# Mutating a nanobody against a DUF4398 domain protein

The target is a DUF4398 domain-containing protein from Pseudomonadaceae.

Target sequence: MGCTSADPAPTAQMELSEQALAQAQTIVGDTPSVLLEAAVHKLVLAREKMAQRDFRAARMLAEQAELDARLAEVRVINEKQGLAITQLNRQIKSVRRELESLQ

Starting nanobody, numbered sequentially along the chain: QVQLVETGGGSVQAGDSLTLSCAASERIDSLIIIGWYRQVPGKEREPVAALLVKGGSPNYADSVEGRFTISRDNAKNTMYLRMSSLKPEDTAVYYCAALAITSPGSAVRYWGQGTQVTVSS

Here is the predicted structure of the unmutated complex.
């Protein structure tokens, strides 16, 4: 079995990066995301490097795209959790006030 | 499955304009990324343009920036590549591509069959 004389094409990483972007887009929804746009830009650059057979650069860009996508996802999840905590705190305050009035 | 069918290829002279169309079997709004690639015989397929469907600015390869424009018509389930100021170096088979979610946690990239663009000096 022969191998190339350079780094292997990072097809697995490209696939992981596309999966991460698709998952992040689902979570982010319709809200514009600078990180998802950066991820797409890095994937375009990664594919240009693939076409030039610069597989090291392609892998680095694909990995960065995956990280941008995952950061976009985490940012939205954290924002939603913060809003949920605020809502729960308002509900707790309301219930506490009602209980005090029954005393 | 998403099917993609390119049309609009042909032979033109350097400096001319040409618009490629890509009909999708699914709504464009249900796709994640849409884009165009090209391949010259003996070389690797290379990106030309890409767009995050719910995003803002398209991305272009340096070799086509300022000359090519990606767009879509959601009502017709069609994406486009407007090519202007064509050069002999743009001669290639052009493929439309899309990234779509097929099941939870899974995305697949689909390719069209390709359409030939030939630019004569």
């Amino acid at each position: 079995m022969g191998c190339t004389s350079a780094d292997p094409a990072p097809t697995a990483q490209m696939e992981l990066s596309e999966q991460a972007l698709a998952q992040a887009q689902t979570i982010v929804g319709d809200t514009p995301s600078v990180l998802l746009e950066a991820a797409v830009h890095k994937l375009v650059l990664a594919r240009e490097k693939m076409a030039q057979r610069d597989f090291r650069a392609a892998r680095m860009l694909a990995e960065q795209a995956e990280l941008d996508a995952r950061l976009a996802e985490v940012r939205v999840i954290n924002e939603k959790q913060g809003l949920a905590i605020t809502q729960l705190n308002r509900q707790i305050k309301s219930v506490r006030r009602e209980l005090e009035s029954l005393q | 499955q998403v099917q993609l069918v390119e049309t609009g290829g042909g032979s033109v002279q350097a400096g001319d304009s040409l618009t490629l169309s890509c009909a999708a079997s699914e709504r464009i709004d249900s796709l994640i990324i849409i884009g165009w690639y090209r391949q010259v015989p003996g070389k690797e397929r290379e990106p030309v343009a890409a767009l995050l469907v719910k995003g803002g600015s398209p991305n272009y390869a340096d070799s086509v920036e300022g000359r090519f424009t990606i767009s879509r018509d959601n009502a017709k389930n069609t994406m486009y590549l407007r090519m202007s100021s064509l050069k002999p170096e743009d001669t290639a088979v052009y493929y439309c591509a899309a990234l779509a979610i097929t099941s939870p946690g899974s995305a697949v990239r689909y390719w069209g069959q390709g359409t030939q663009v030939t630019v004569s000096s």

Every structure and outcome here is a computed prediction, and none has been measured at the bench.

## 1. L99Y and I101F

What happens when the nanobody's CDR3 loop takes on two aromatic rings, L99Y and I101F? L99 rests against target E18, while I101 grazes target A22 and T26.

The result is a large predicted loss, with no reliable binding pose. The rings may crowd the target helix, though either could be responsible. The starting design remains the reference.

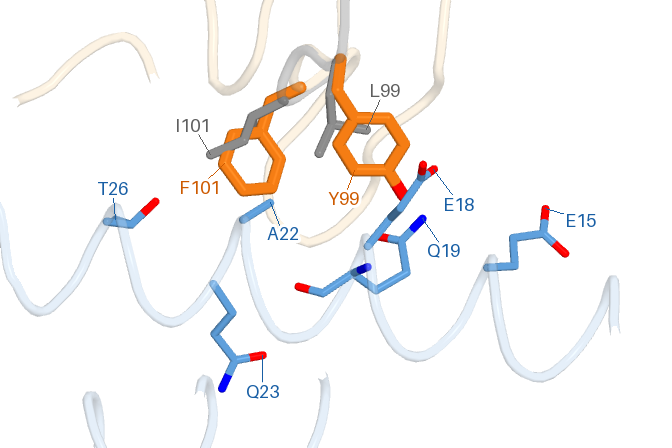
L99Y and I101F overlaid on the earlier pose near target E18, A22 and T26, with old side chains gray, new ones orange and target residues blue. Throughout, dashed lines are the polar contacts of just the one model drawn; the text follows the consensus of the predictions, so the two can differ.

## 2. A100G and S106G

How does CDR3 respond to two glycines, A100G and S106G? A100 has no lasting target contact, and S106 only brushes target Q19.

This is a predicted gain, and the variant becomes the reference. The glycines hardly touch the target, but binder I32 now packs against target L21, and binder A107 against target Q19. A more flexible backbone may let the loop settle closer.

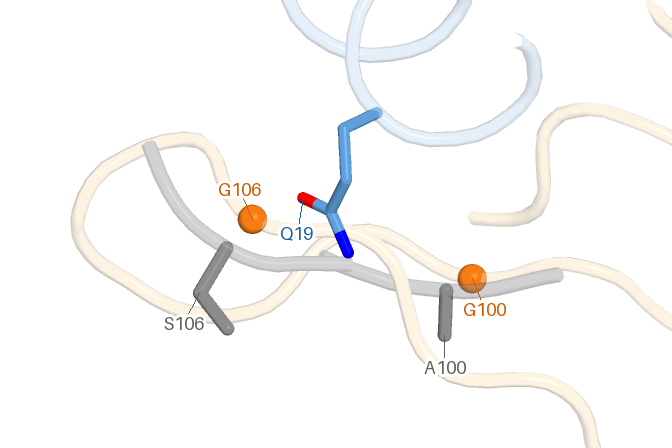
S106G and A100G with target Q19.

## 3. L99I

Does it matter if L99, lying against target E18, becomes its isomer through L99I?

It does: the predicted loss is large, and no dependable pose emerges. Isoleucine is just as hydrophobic but branches nearer the backbone, so shape probably matters here.

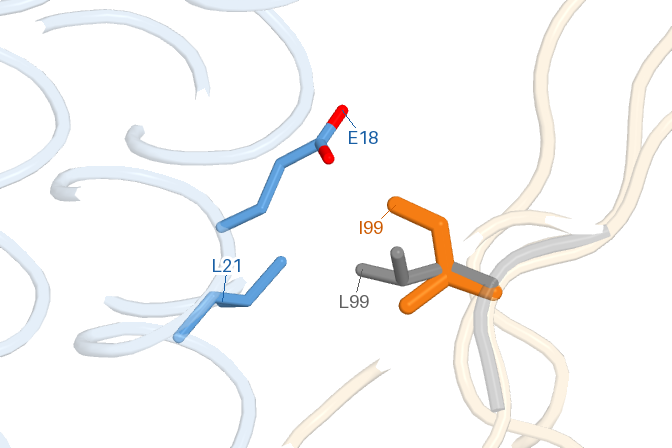
L99I overlaid on the earlier pose, beside target E18 and L21.

## 4. R109Y

What comes of trading charge for a ring with R109Y? This CDR3 arginine forms a salt bridge with target E18 but also sits near the positive target R47.

A predicted gain follows, and Y109 joins the reference. The tyrosine packs against E18. Relief from repulsion by R47 plausibly outweighs the lost salt bridge.

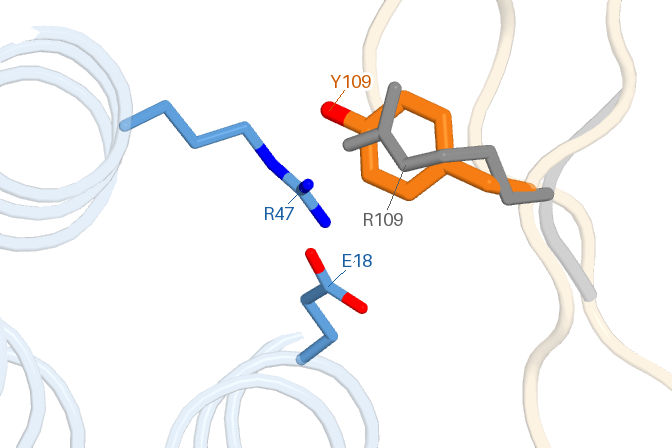
R109Y with target E18 and R47.

## 5. G56R and L99Y

How does G56R in CDR2 fare alongside L99Y? The backbone of G56 hydrogen-bonds to target E37, and L99 contacts target E18.

The pair brings a large predicted loss and cannot be placed with confidence. Both variants containing Y99 have lost their pose, which casts suspicion on it, but the effect of R56 cannot be separated.

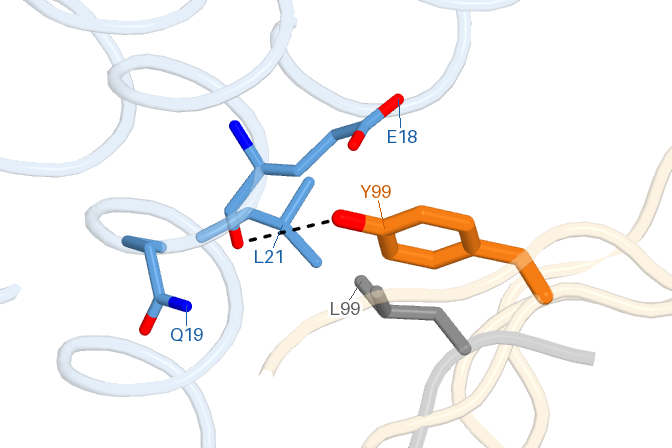
L99Y with target E18, Q19 and L21.

## 6. G56Q and Y109S

What about two neutral polar residues, G56Q and Y109S? They replace the glycine bonded to target E37 and the ring lying on target E18.

The prediction is essentially unchanged, so the reference stays. Q56 keeps the backbone bond, and binder S57 adds another to E37. S109 scarcely reaches E18, while binder A107 shifts its packing from target Q19 to E18. These adjustments may offset the missing ring.

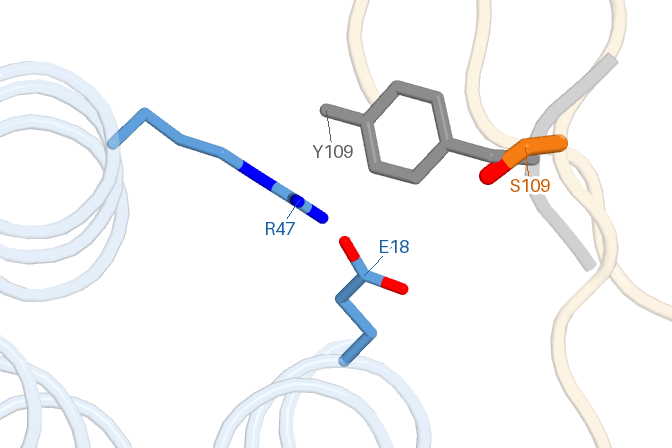
Y109S with target E18 and R47.

## 7. Y109K

Y109 packs against the acidic target E18, so how would a lysine, Y109K, do there?

It causes a large predicted loss. K109 packs against E18 and forms a salt bridge with it, yet also brings positive charge back beside target R47. As with arginine, the neighboring repulsion seems to count for more.

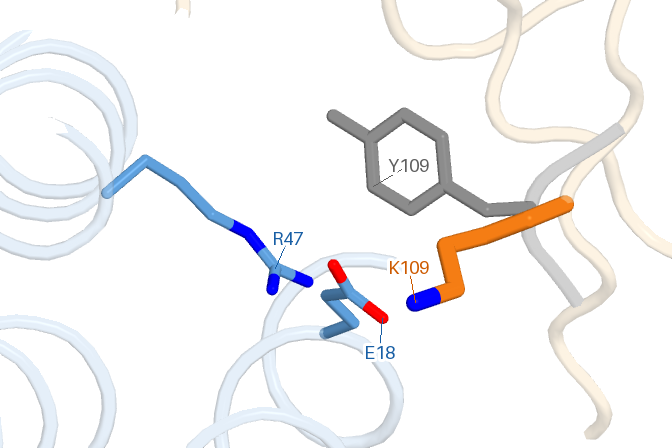
Y109K with target E18 and R47.

## 8. G55E

What does an acid do in CDR2, where G55E replaces a glycine that only skims target E37?

The predicted loss is large, leaving the pose uncertain. Glutamate could be repelled by target E37 and D30, or the loop may need a backbone shape that only glycine adopts easily.

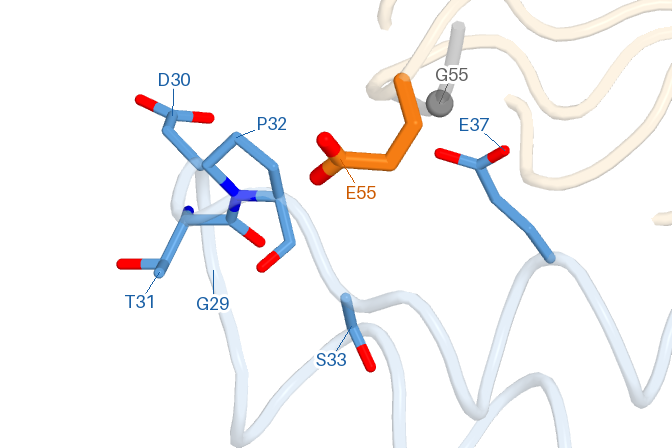
G55E overlaid on the earlier pose, near target D30, P32 and E37.

## 9. Y109I

Can an aliphatic side chain, Y109I, stand in for the tyrosine against target E18?

No trustworthy pose survives, a large predicted loss. Avoiding positive charge is evidently not enough. Since serine was tolerated, albeit with G56Q, a branched, wholly nonpolar group may suit this charged patch poorly.

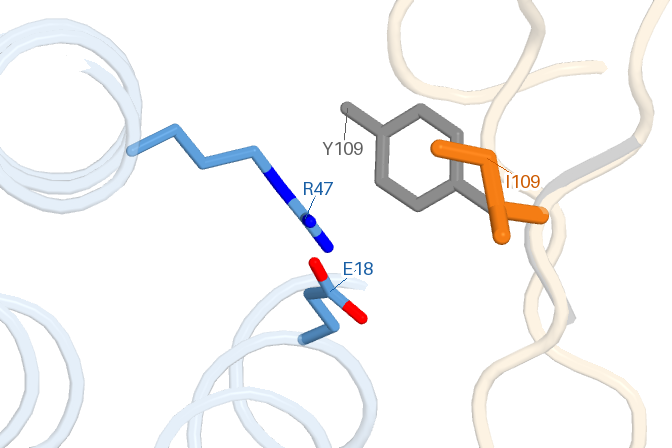
Y109I overlaid on the earlier pose, beside target E18 and R47.

## 10. L99M

How does the unbranched methionine of L99M compare with the leucine on target E18?

It gives a predicted loss, milder than that of L99I. M99 keeps E18 and also reaches target L21, so the contacts do not explain the decline. Its flexible chain may cost more to hold in place.

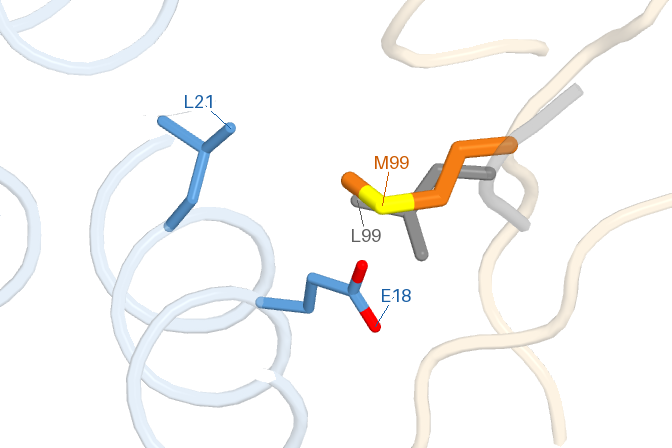
L99M with target E18 and L21.

## 11. A50N and L52V

What follows from A50N and L52V together in CDR2? A50 lightly touches target V44, while L52 nestles against target L36, E37 and V40.

A large predicted loss follows, with no convincing pose. Valine may be too short for this largely hydrophobic patch, and asparagine may be too polar beside V44; this variant cannot tell them apart.

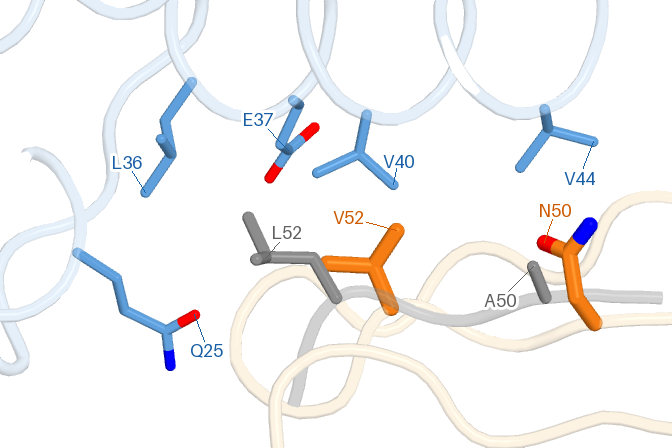
L52V and A50N with target L36, E37, V40 and V44.

## 12. G56Y and I101N

Suppose we combine G56Y with I101N? G56 meets target E37 through its backbone, and I101 makes only glancing contact with target A22 and T26.

The combination earns a predicted gain and becomes the reference. Y56 retains the backbone bond and N101 packs against A22, although binder A107 no longer packs against target Q19. Asparagine may suit this partly polar stretch of helix, but neither mutation can claim the credit alone.

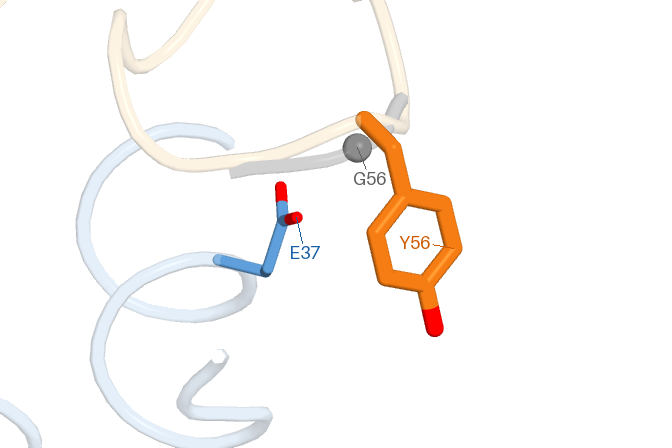
G56Y with target E37.

## 13. Y56F

What does removing a hydroxyl through Y56F do, given that Y56 bonds to target E37 by its backbone?

The prediction holds level, and the reference keeps Y56. F56 preserves that bond and packs against target P32 and E37. The hydroxyl appears dispensable, and the extra packing brings no evident benefit.

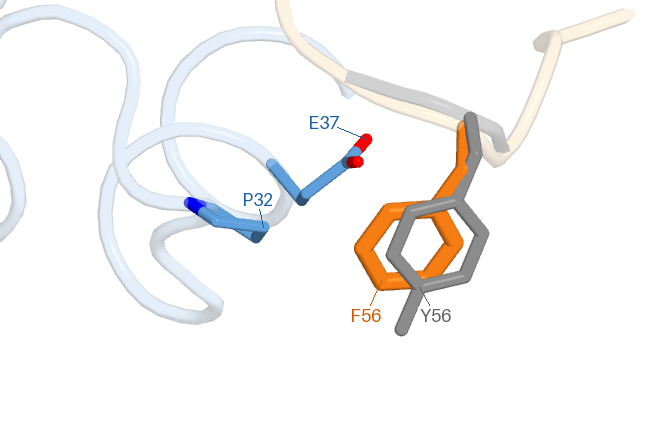
Y56F with target P32 and E37.

## 14. L52V

What does L52V do by itself to the leucine that covers target L36, E37 and V40?

Alone, it produces a large predicted loss and an unresolved pose. Shortening this side chain is therefore damaging even without A50N, probably because valine cannot span the patch.

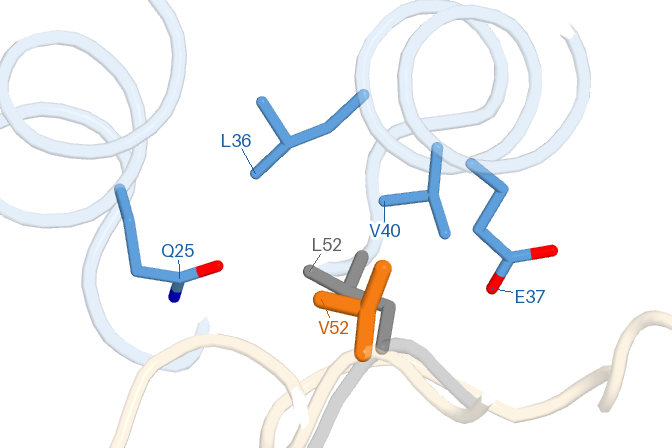
L52V with target Q25, L36, E37 and V40.

## 15. L99K

With L99 lying against the acidic target E18, what would L99K do?

Here the predicted loss is large, and the nanobody finds no assured position. Any attraction to E18 fails to compensate, perhaps because the site, close to target L21, favors a snug nonpolar shape.

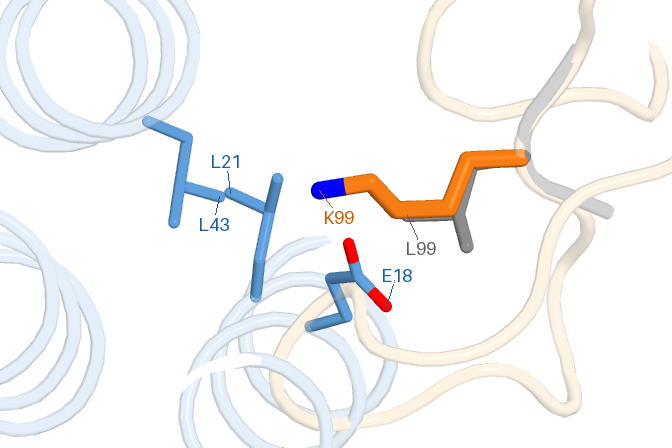
L99K overlaid on the earlier pose, among target E18, L21 and L43.

## 16. L52F

How does the patch of target L36, E37 and V40 respond when its leucine partner grows, as in L52F?

There is no clear predicted change, so L52 stays. F52 keeps those contacts and adds target Q25. Binder A50 now packs against target V44, and binder N101 hydrogen-bonds to target T26. The site seems to have room for a ring without rewarding it.

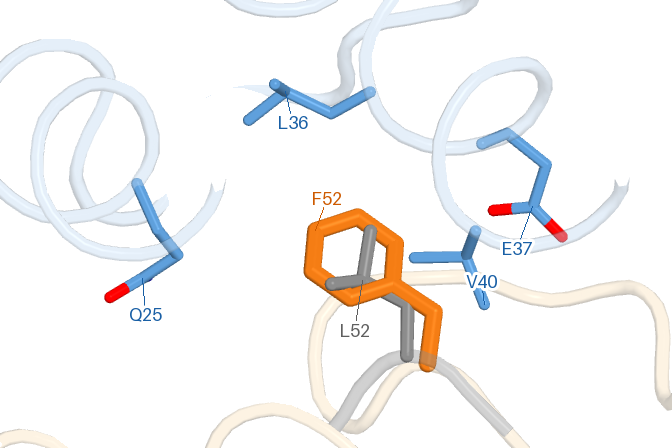
L52F with target Q25, L36, E37 and V40.

## 17. I32L and Y56G

What if I32L in CDR1 accompanies the reversal Y56G? I32 lies against target L21, A22 and Q25, and the Y56 backbone bonds to target E37.

Together they yield a predicted loss. G56 keeps the bond, but L32 loses touch with L21. That missing hydrophobic contact is a plausible cause, though removing the tyrosine may also contribute.

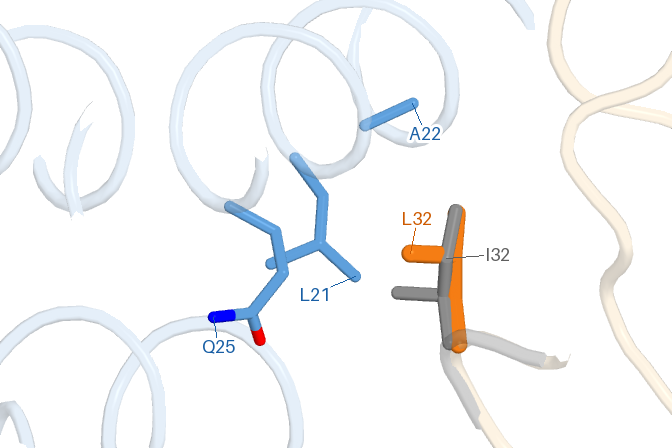
I32L with target L21, A22 and Q25.

## 18. L52A and G106S

Where do L52A and the reversal G106S lead? L52 packs against target L36, E37 and V40, while G106 just brushes target Q19.

They lead to a large predicted loss. A52 retains only V40, and S106 still hardly meets Q19. Binder A50 gains packing on target V44, but binder framework residues E44 and P47 lose theirs on target A51 and V44, respectively. Given the result with valine, the shrunken position 52 is the likelier cause, though it is not isolated.

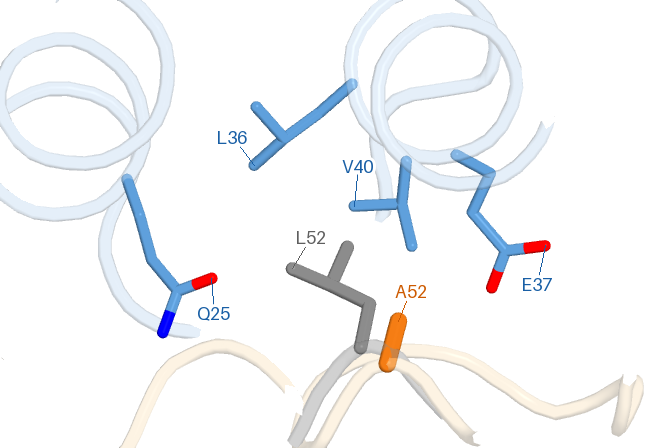
L52A with target Q25, L36, E37 and V40.

## What this target wants

The best design is variant 12, carrying G56Y, A100G, I101N, S106G and R109Y. It shows a large predicted gain over the start and a confidently modelled interface.

Final sequence: QVQLVETGGGSVQAGDSLTLSCAASERIDSLIIIGWYRQVPGKEREPVAALLVKGYSPNYADSVEGRFTISRDNAKNTMYLRMSSLKPEDTAVYYCAALGNTSPGGAVYYWGQGTQVTVSS

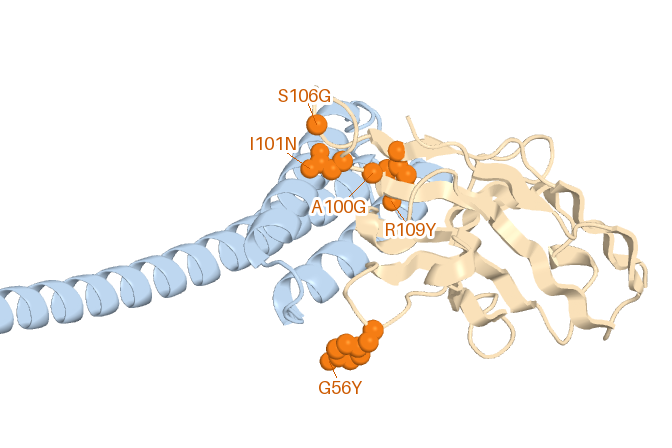
The final complex, with the target pale blue, the nanobody pale orange and side chains that differ from the start as orange spheres.

The predictions favor well-fitted hydrophobic side chains against the target's helices. Binder position 52 needs leucine or phenylalanine to cover target L36, E37 and V40. Position 99 prefers leucine, against target E18, to every replacement tried. Binder I32 and I33 both reach target L21, and I33 also meets target V40.

Several contacts were never mutated, so their preferences are untested. In the binder's framework, Y37 hydrogen-bonds to target R47, E44 forms a salt bridge with target R53, and P47 lies against target V44, R47 and E48. In its loops, K54 pairs with target D30, N59 hydrogen-bonds to target H41, and the A107 backbone bonds to target Q19.

At binder position 109, the predictions favor tyrosine, which in the final model rests against both target E18 and R47. They also favor glycines at 100 and 106, and Y56 with N101, each supported as a pair. Position 56 keeps its backbone bond to target E37 with several different side chains.

They argue against shortening binder position 52, placing glutamate at 55, replacing leucine at 99, and putting positive charge or isoleucine at 109. An added contact or salt bridge does not by itself make a predicted gain.